User: The target is a prophage regulatory protein-like protein from Legionella: MTDLQEPQIYYMKDVKQLTRRSPLTLRRWWEKGKFPKPTKLHSSVLAWNAATIHRWLDENVPETNHDE
The starting binder is an antibody Fv: VH: QVQLLESGGKLVKPGGSLRLSCAASGFTFDNYDMIWIRQAPGKGLEWISYIDPDGEKIIYADSLMGRFTISRDNAKNSLYLQMNSLRTEDTAVYYCARILQVKLGGMIIPVGFDHWGQGTLVTVSS VL: DIVMTQSPLSLPVTPGEPASISCRSSQSLLSSKGNNYLEWYLQKPGQSPQLLIYLASNRASGVPDRFSGSGSGTDFTLKISRVEAEDAGVYYCMQDLQKPGTFGGGTKVEIK

Modelled complex:
């Protein structure tokens, strides 16, 4: 469950922290359709919908027994 | 079914070189961190080397003294270990393994080696 | 490197009885987020190692519930509530907090 303080938008910094993957790996993944594509904002900043990232994590990564 | 198959182990003389291969199948190889682990005969397990999905982060155990090189070819679903300047203490069964990742607290955490190959024996002896 | 110390070195067990294996680390394995980066592996005779427990207390997929892990910081325990013949082998703990990871020396469990 996302708490009220969770952002609606994630940037590359956030996605790197959540996935533990380099920008090169993430780019290769989304270019192959294995990861959600970002939106390019002004100044070439990459952004994702936070809900989309969490959905990807839920669908592609197993949970621990203690994930409550 | 996830499978990892090591090959290339054989008898070599001290000072020699050998390249080990690990063929992966049954999973998306280029999504996973990979690792080599060895076990000398009658001894315990020793962590050797780690590589991330695109080869950007590579870590070696200090005991290797720069003699081994880990690499991967994602197009061939293969992991490699190039071993140079081999010594008798390098005699071991060499395993490749896949690193398990789980979601905890909304993030991915690496948590252990969930699939191992059967191992390939390297013997370094004059 | 973080040194991992296991005890006992050898553990003969009668089938159906409990077993307990200790693992101690030279440094705390507890992260700032409260996770203990400690794993347990079993190597059955003639086989490759298999993951039993990760993050000190989580059973890996397919591992029977007679296996449980506990402990925090520097002291960890693997318990088998009722040992079965198939549980024979060498058990290793490993710290996964720092790379390179380090294994304990192993505990050989023998079924009498």
């Amino acid at each position: 469950m996302t708490d009220l303080q969770e952002p609606q938008i994630y940037y590359m910094k956030d996605v790197k922290q959540l996935t533990r993957r380099s920008p090169l790996t993430l780019r290769r993944w989304w270019e192959k359709g294995k990861f959600p594509k970002p939106t390019k904002l002004h100044s070439s900043v990459l952004a994702w919908n936070a809900a989309t990232i969490h959905r990807w994590l839920d669908e592609n990564v197993p949970e621990t027994n203690h994930d409550e | 079914q996830v499978q990892l198959l090591e090959s290339g182990g054989k008898l070599v003389k001290p000072g020699g070189s050998l390249r080990l291969s690990c063929a992966a199948s049954g999973f998306t190889f280029d999504n996973y961190d990979m690792i080599w682990i060895r076990q000398a005969p009658g001894k315990g397990l020793e962590w050797i080397s780690y590589i991330d999905p695109d080869g950007e982060k590579i870590i070696y155990a200090d005991s290797l003294m720069g003699r081994f090189t880990i690499s991967r070819d994602n197009a061939k679903n293969s992991l490699y270990l190039q071993m140079n300047s081999l010594r008798t203490e390098d005699t071991a069964v060499y395993y490749c393994a896949r690193i398990l990742q789980v979601k905890l607290g909304g993030m991915i955490i690496p948590v252990g080696f969930d699939h191992w190959g059967q191992g390939t024996l390297v013997t370094v002896s004059s | 490197d973080i040194v991992m110390t296991q005890s006992p070195l050898s553990l003969p067990v009668t089938p159906g009885e409990p077993a307990s294996i200790s693992c101690r680390s030279s440094q705390s394995l507890l992260s700032s987020k409260g996770n203990n980066y400690l794993e347990w592996y079993l190597q059955k005779p003639g086989q490759s190692p298999q993951l039993l427990i990760y993050l000190a207390s989580n059973r890996a997929s397919g591992v029977p519930d007679r296996f449980s892990g506990s402990g925090s910081g520097t002291d960890f325990t693997l318990k088998i509530s009722r040992v079965e013949a198939e549980d024979a082998g060498v058990y290793y703990c490993m710290q996964d907090l720092q790379k390179p990871g380090t294994f304990g020396g192993g505990t050989k469990v023998e079924i009498k």
Where do they meet?

Advisor: Binder residues carry H: or L: for the heavy or light chain, target residues have no prefix, and numbering is sequential along each chain. CDR-H1 and CDR-H2 face a basic stretch including R21, R28, K32 and K34. CDR-H3 covers L18, R20, L57 and V61, and CDR-L2 meets the tail near H66. All structures and changes in binding here are computed, not measured.

User: Does H:N31F/H:I108V make this a weaker binder?

Advisor: It is predicted to be stronger, in fact, and becomes the reference for later mutants. H:F31 gives up a hydrogen bond to W29 but packs against K34 and W56 as well as W29, a surface that plausibly suits an aromatic ring. H:V108 keeps its backbone bond to L18 while losing L57. Nearby, H:P53 gains W29 and H:D30 leaves R28. Neither edit can be credited alone.

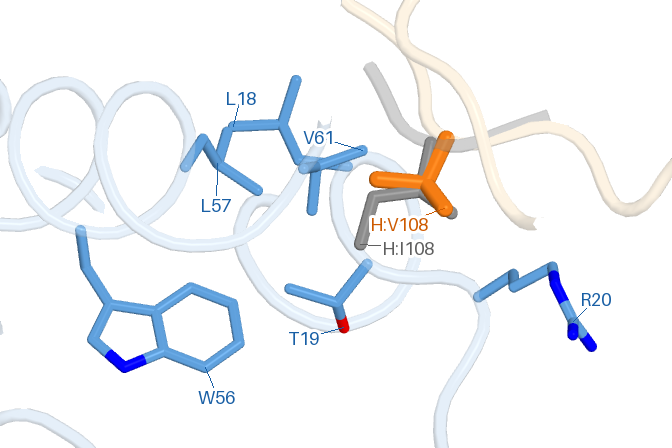
H:I108V beside L18, T19, L57 and V61, with the old side chain gray, the new one orange and target residues blue. In every panel, a dashed line is a polar contact in that particular model; some don't hold up in repeat predictions, and the text doesn't count them.

User: Which way does H:P110E/H:V111P/L:S31D/L:A60F shift affinity?

Advisor: Neither way; predicted affinity is about unchanged, so the reference stays. H:E110 trades packing on R20 for a salt bridge to R21, while H:Q101 loses its hydrogen bond to R21, so the effects may cancel. The other edited positions make no steady contact.

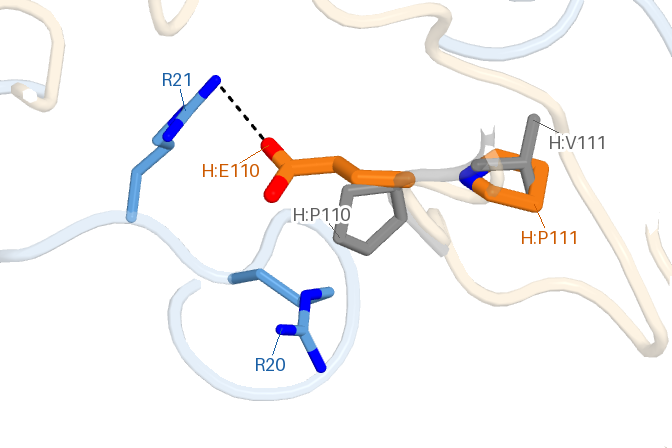
H:P110E and H:V111P near R20 and R21.

User: After H:F31L/H:D33R, how well does it bind?

Advisor: Far less well, by prediction. The mutant has no reliable pose, but it removes the ring lying against W29, K34 and W56, and replaces an aspartate paired with R20 and R21 by a positive charge they may repel.

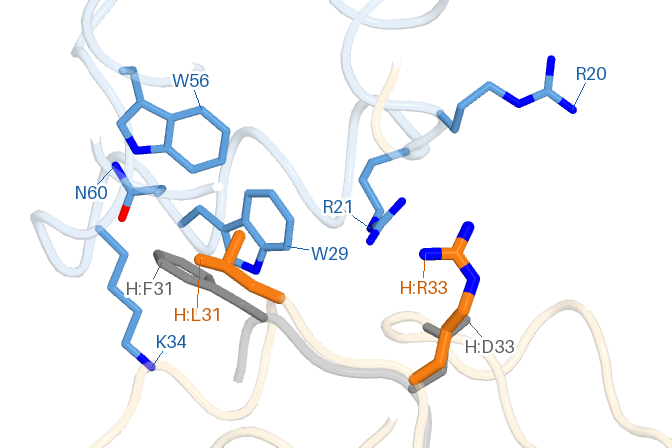
H:F31L and H:D33R with R20, R21, W29, K34 and W56.

User: Does H:D33H/H:D54G/L:Y54N/L:S57F outperform the reference?

Advisor: No, it is predicted to underperform by a wide margin, and its placement is uncertain. In the reference, H:D33 pairs with R20 and R21, H:D54 engages T25 and R28, and L:Y54 rests on T64, while L:S57 has no steady partner. The loss cannot be pinned on one edit.

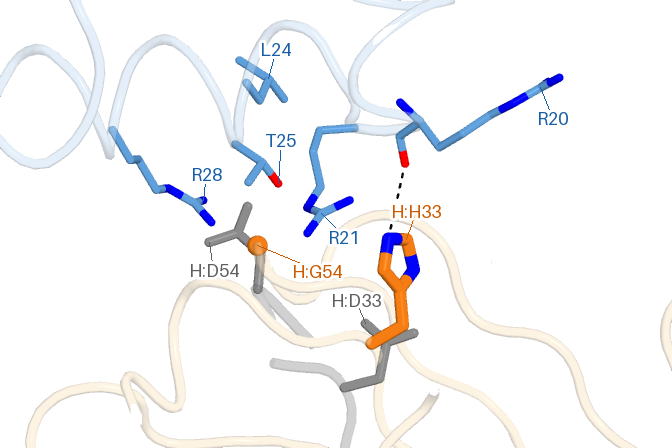
H:D54G and H:D33H with R20, R21, T25 and R28.

User: Does L:R59S weaken binding?

Advisor: No, predicted binding looks unaffected, and the edit is not kept. This CDR-L2 arginine only grazes N65, and the serine's backbone hydrogen bond to N65 brings no evident gain.

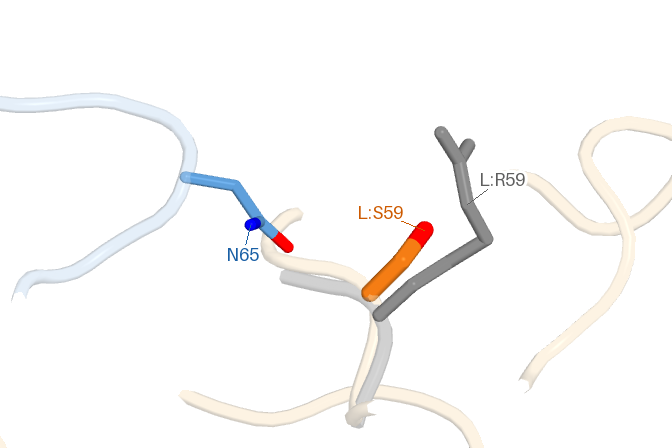
L:R59S next to N65.

User: Is H:F31S/H:P53S/H:P110T/L:Y54N a weaker binder?

Advisor: Yes, it is predicted to be much weaker, with no dependable pose. Small polar residues replace four rings that lie against the target, including H:F31 and H:P53 on W29, H:P110 on R20 and L:Y54 on T64. Lost packing is a likely cause.

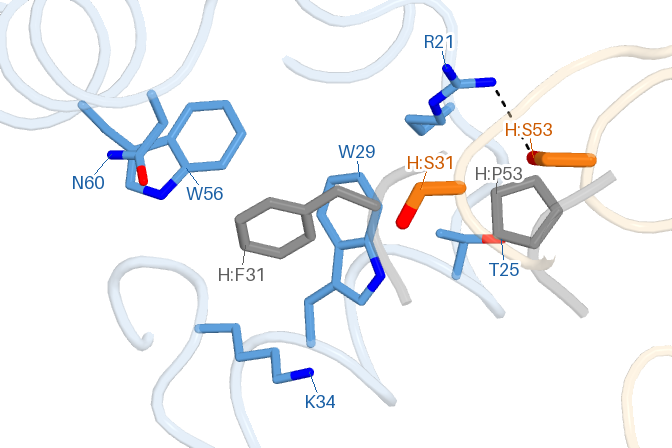
H:F31S and H:P53S with R21, W29, K34 and W56.

User: Predict how H:D30N/H:V108L shifts affinity.

Advisor: Downward; expected affinity drops sharply. H:N30 lacks the charge that pairs H:D30 with K32 and K34, and leucine may fit poorly where valine meets T19 and V61. The mutant cannot be placed reliably, so both ideas are tentative.

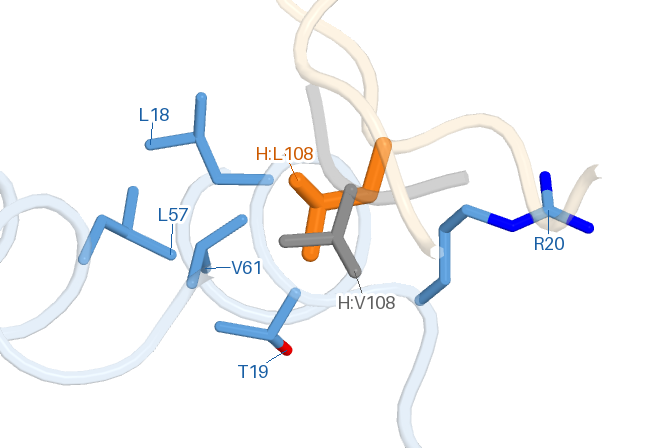
H:V108L among L18, T19 and V61.

User: How well does it bind after H:M107I?

Advisor: About as well as before, by prediction, so methionine stays. This CDR-H3 position swaps contact with Q17 for contact with L18, apparently an even trade.

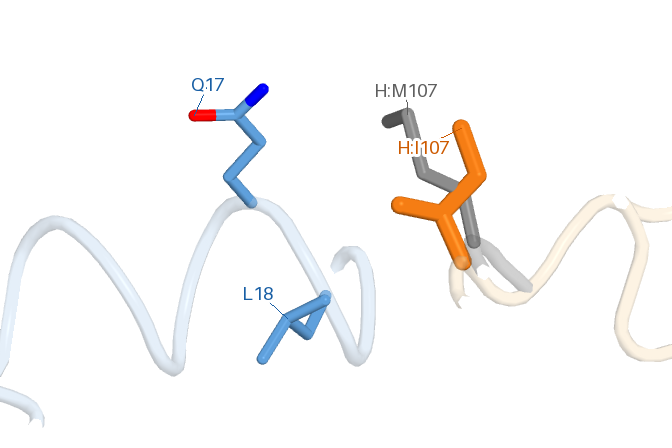
H:M107I beside Q17 and L18.

User: Is it fair to say H:E56M/L:Y54V outperforms the reference?

Advisor: No, it is predicted to underperform, and its pose is unclear. Methionine is a poor substitute in the glutamate's hydrogen bond to S22, and valine may not reach T64 as the framework tyrosine does. Either could matter.

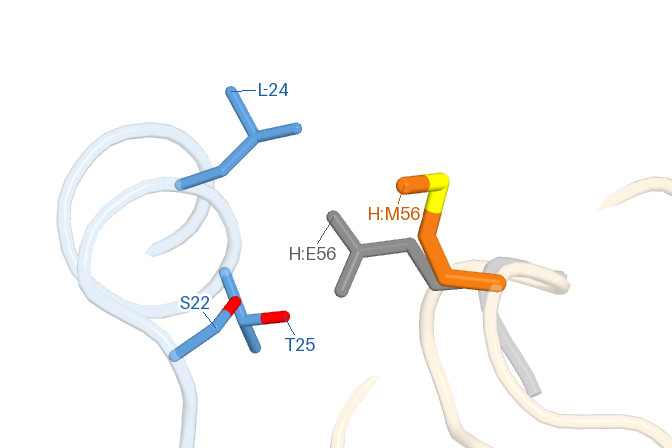
H:E56M with S22, L24 and T25.

User: Does H:E56R/H:L104R/L:Y54S/L:R59K weaken binding?

Advisor: Yes, it is predicted to. H:R56 keeps L24 but loses the bond to S22, L:S54 lets go of T64, and H:M107 leaves Q17. H:R104 still touches T64. New contacts from the L:K59 backbone to N65 and from H:F31 to N60 apparently do not compensate.

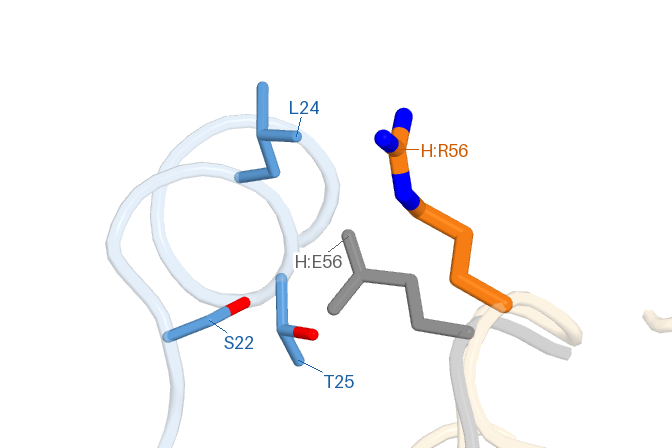
H:E56R with S22, L24 and T25.

User: Could you tell me whether H:P110F makes a weaker binder?

Advisor: It makes a far stronger one, by prediction, and becomes the reference. Proline at this CDR-H3 position touches only R20, whereas phenylalanine packs against both R20 and R21, and H:E56 gains a hydrogen bond to T25. Aromatic faces stack well with arginine's flat, charged end, which may explain this single edit's effect.

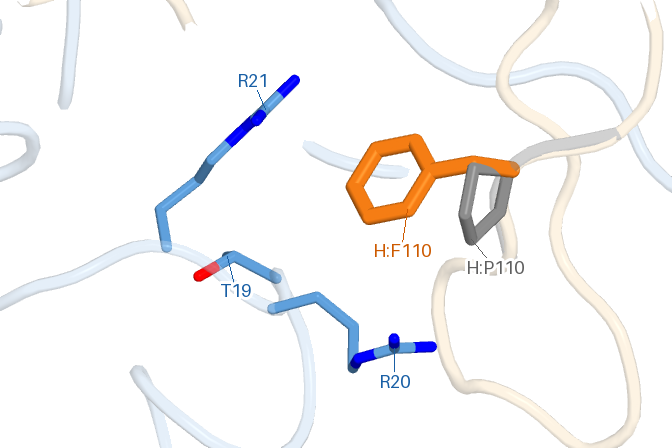
H:P110F beside T19, R20 and R21.

User: In which direction does H:L104S/H:V108I/H:G112A/L:N58Y move affinity?

Advisor: Downward; predicted affinity falls steeply. H:I108 reaches L57 but loses the backbone bond to L18, and L:Y58 trades a hydrogen bond to H66 for packing along T64 to H66. H:S104 keeps T64, and position H:112 stays out of contact. The bonds from H:E56 to T25 and H:Q101 to R21 also go, so lost hydrogen bonds may outweigh the added packing.

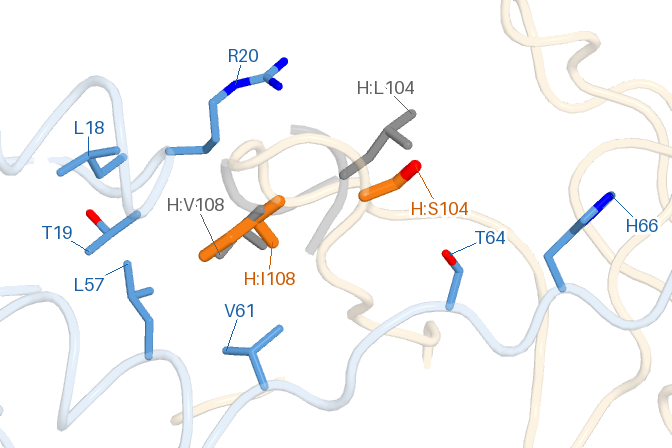
H:V108I and H:L104S with L18, L57, V61 and T64.

User: After H:F31N/H:V108I/H:F110D/H:V111G, how is binding?

Advisor: It is expected to be far poorer. H:N31 regains the W29 hydrogen bond but loses K34 and W56, and H:D110 offers a salt bridge to R20 instead of packing on both arginines. H:I108 adds L57 and H:G111 has no steady contact. H:D30 returns to R28, while H:P53, H:E56 and H:Q101 lose contacts. Removing both aromatic rings is a plausible cause, though not an isolated one.

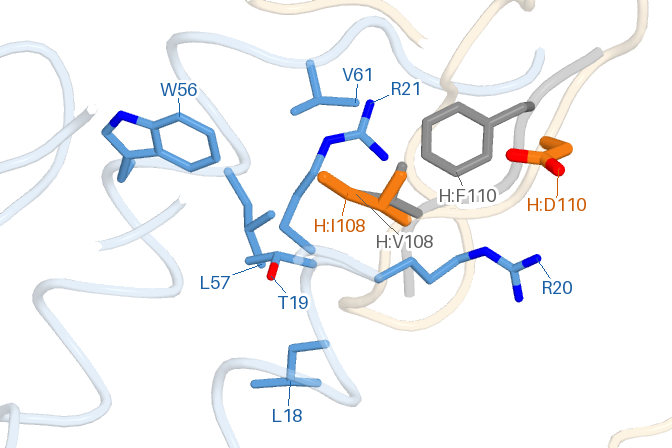
H:V108I and H:F110D with L18, R20, R21 and L57.

User: Does H:D33R/H:L104I/H:F110M/L:Y54T beat the reference?

Advisor: No, it is predicted to fall far short, without a trustworthy pose. It reverses the charge facing R21, removes the ring on R20 and R21, and alters the side chains at H:104 and L:54 that touch T64. Repulsion and lost packing may both contribute.

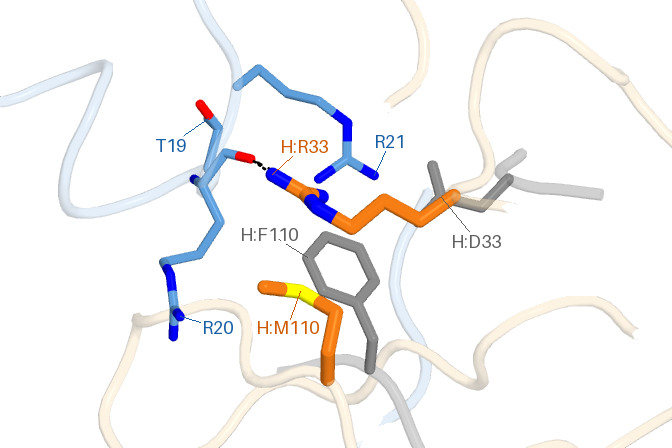
H:F110M and H:D33R near T19, R20 and R21.

User: Does H:K103I/L:Y54A weaken binding?

Advisor: Yes, modelled binding weakens. H:I103 packs against L57 and V61, but loses the lysine's salt bridges to D58 and E63 and its backbone bonds to P62 and T64. L:A54 also loses T64, so the two effects cannot be separated.

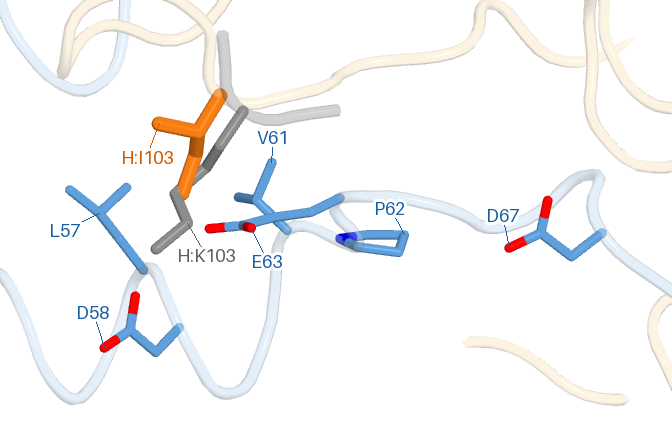
H:K103I with L57, D58, V61, P62 and E63.

User: I wonder whether H:D54S/H:K103F/H:L104K/L:A60Y is a weaker binder.

Advisor: It is predicted to be stronger, and all four edits join the reference. H:F103 gives up the salt bridges but keeps the backbone bond to P62 and lies against L18 and L57, a hydrophobic patch that may suit it. H:S54 keeps a hydrogen bond to T25 and meets R28 through a backbone bond rather than a salt bridge. H:K104 still touches T64, and L:Y60 has no steady contact. No edit earns the credit alone.

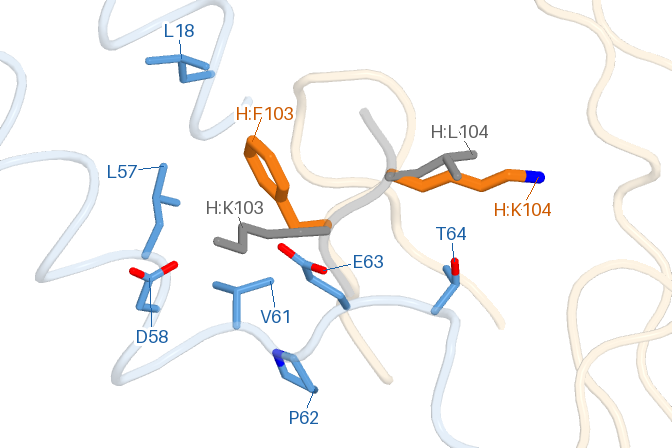
H:K103F and H:L104K with L18, L57, P62 and T64.

User: Which way does H:P53S shift affinity?

Advisor: Downward; computed affinity drops. Serine hydrogen-bonds to R21 but loses proline's packing on R21 and W29, and H:D30, H:S54 and H:E56 shed contacts too. Proline may both fill this spot and hold CDR-H2 in shape.

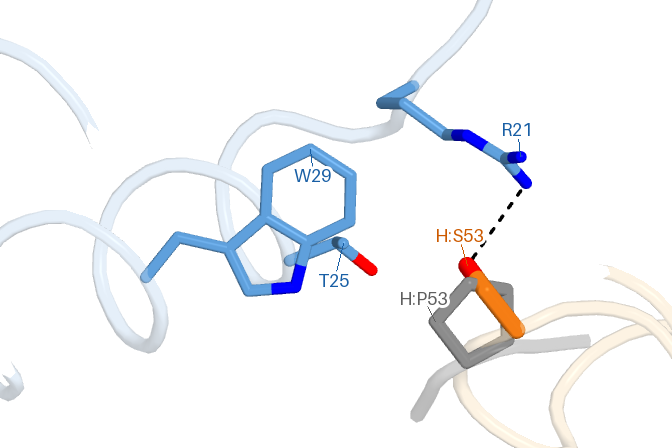
H:P53S beside R21, T25 and W29.

User: After H:G55S, how well does it bind?

Advisor: About as well as before, by prediction, so glycine stays. Neither residue makes steady contact with the target from this CDR-H2 position.

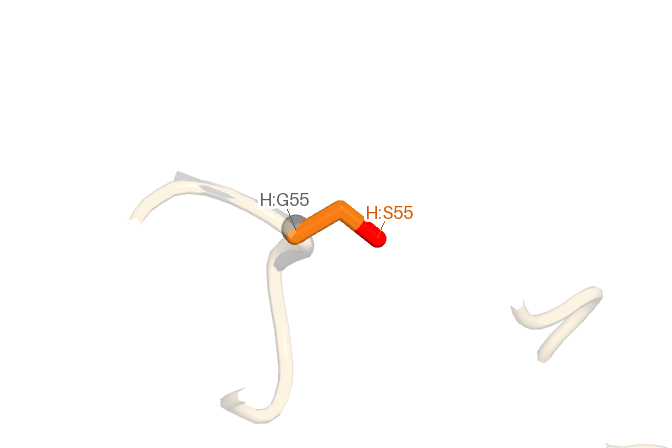
H:G55S, with no target residue close enough to draw.

User: Which design is best overall, and what does this target want?

Advisor: The best carries H:N31F/H:D54S/H:K103F/H:L104K/H:I108V/H:P110F/L:A60Y. It is predicted to bind far better than the start, with a confidently modelled interface.
Its sequence is: VH: QVQLLESGGKLVKPGGSLRLSCAASGFTFDFYDMIWIRQAPGKGLEWISYIDPSGEKIIYADSLMGRFTISRDNAKNSLYLQMNSLRTEDTAVYYCARILQVFKGGMVIFVGFDHWGQGTLVTVSS VL: DIVMTQSPLSLPVTPGEPASISCRSSQSLLSSKGNNYLEWYLQKPGQSPQLLIYLASNRYSGVPDRFSGSGSGTDFTLKISRVEAEDAGVYYCMQDLQKPGTFGGGTKVEIK

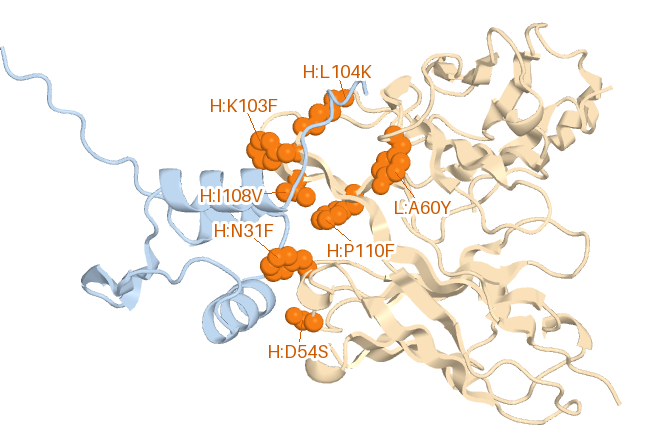
The final complex, with the target pale blue, the binder pale orange and side chains that differ from the start as orange spheres.

The predictions favor aromatic rings at three heavy-chain positions: H:F110 on R20 and R21, H:F31 on W29, K34 and W56, and H:F103 on L18 and L57. Only the first is supported by a single edit. They also favor proline at H:53 against R21 and W29, and a compact valine at H:108 with its backbone bonded to L18.

Around that packing, the favored designs keep acids at H:30 for K32 and K34, at H:33 for R21 and at H:56 for S22 and T25, while serine suffices at H:54. The predictions argue against arginine at H:33, small polar residues in place of the key rings, and shrinking L:Y54, although apart from H:P53S those warnings come from combined edits.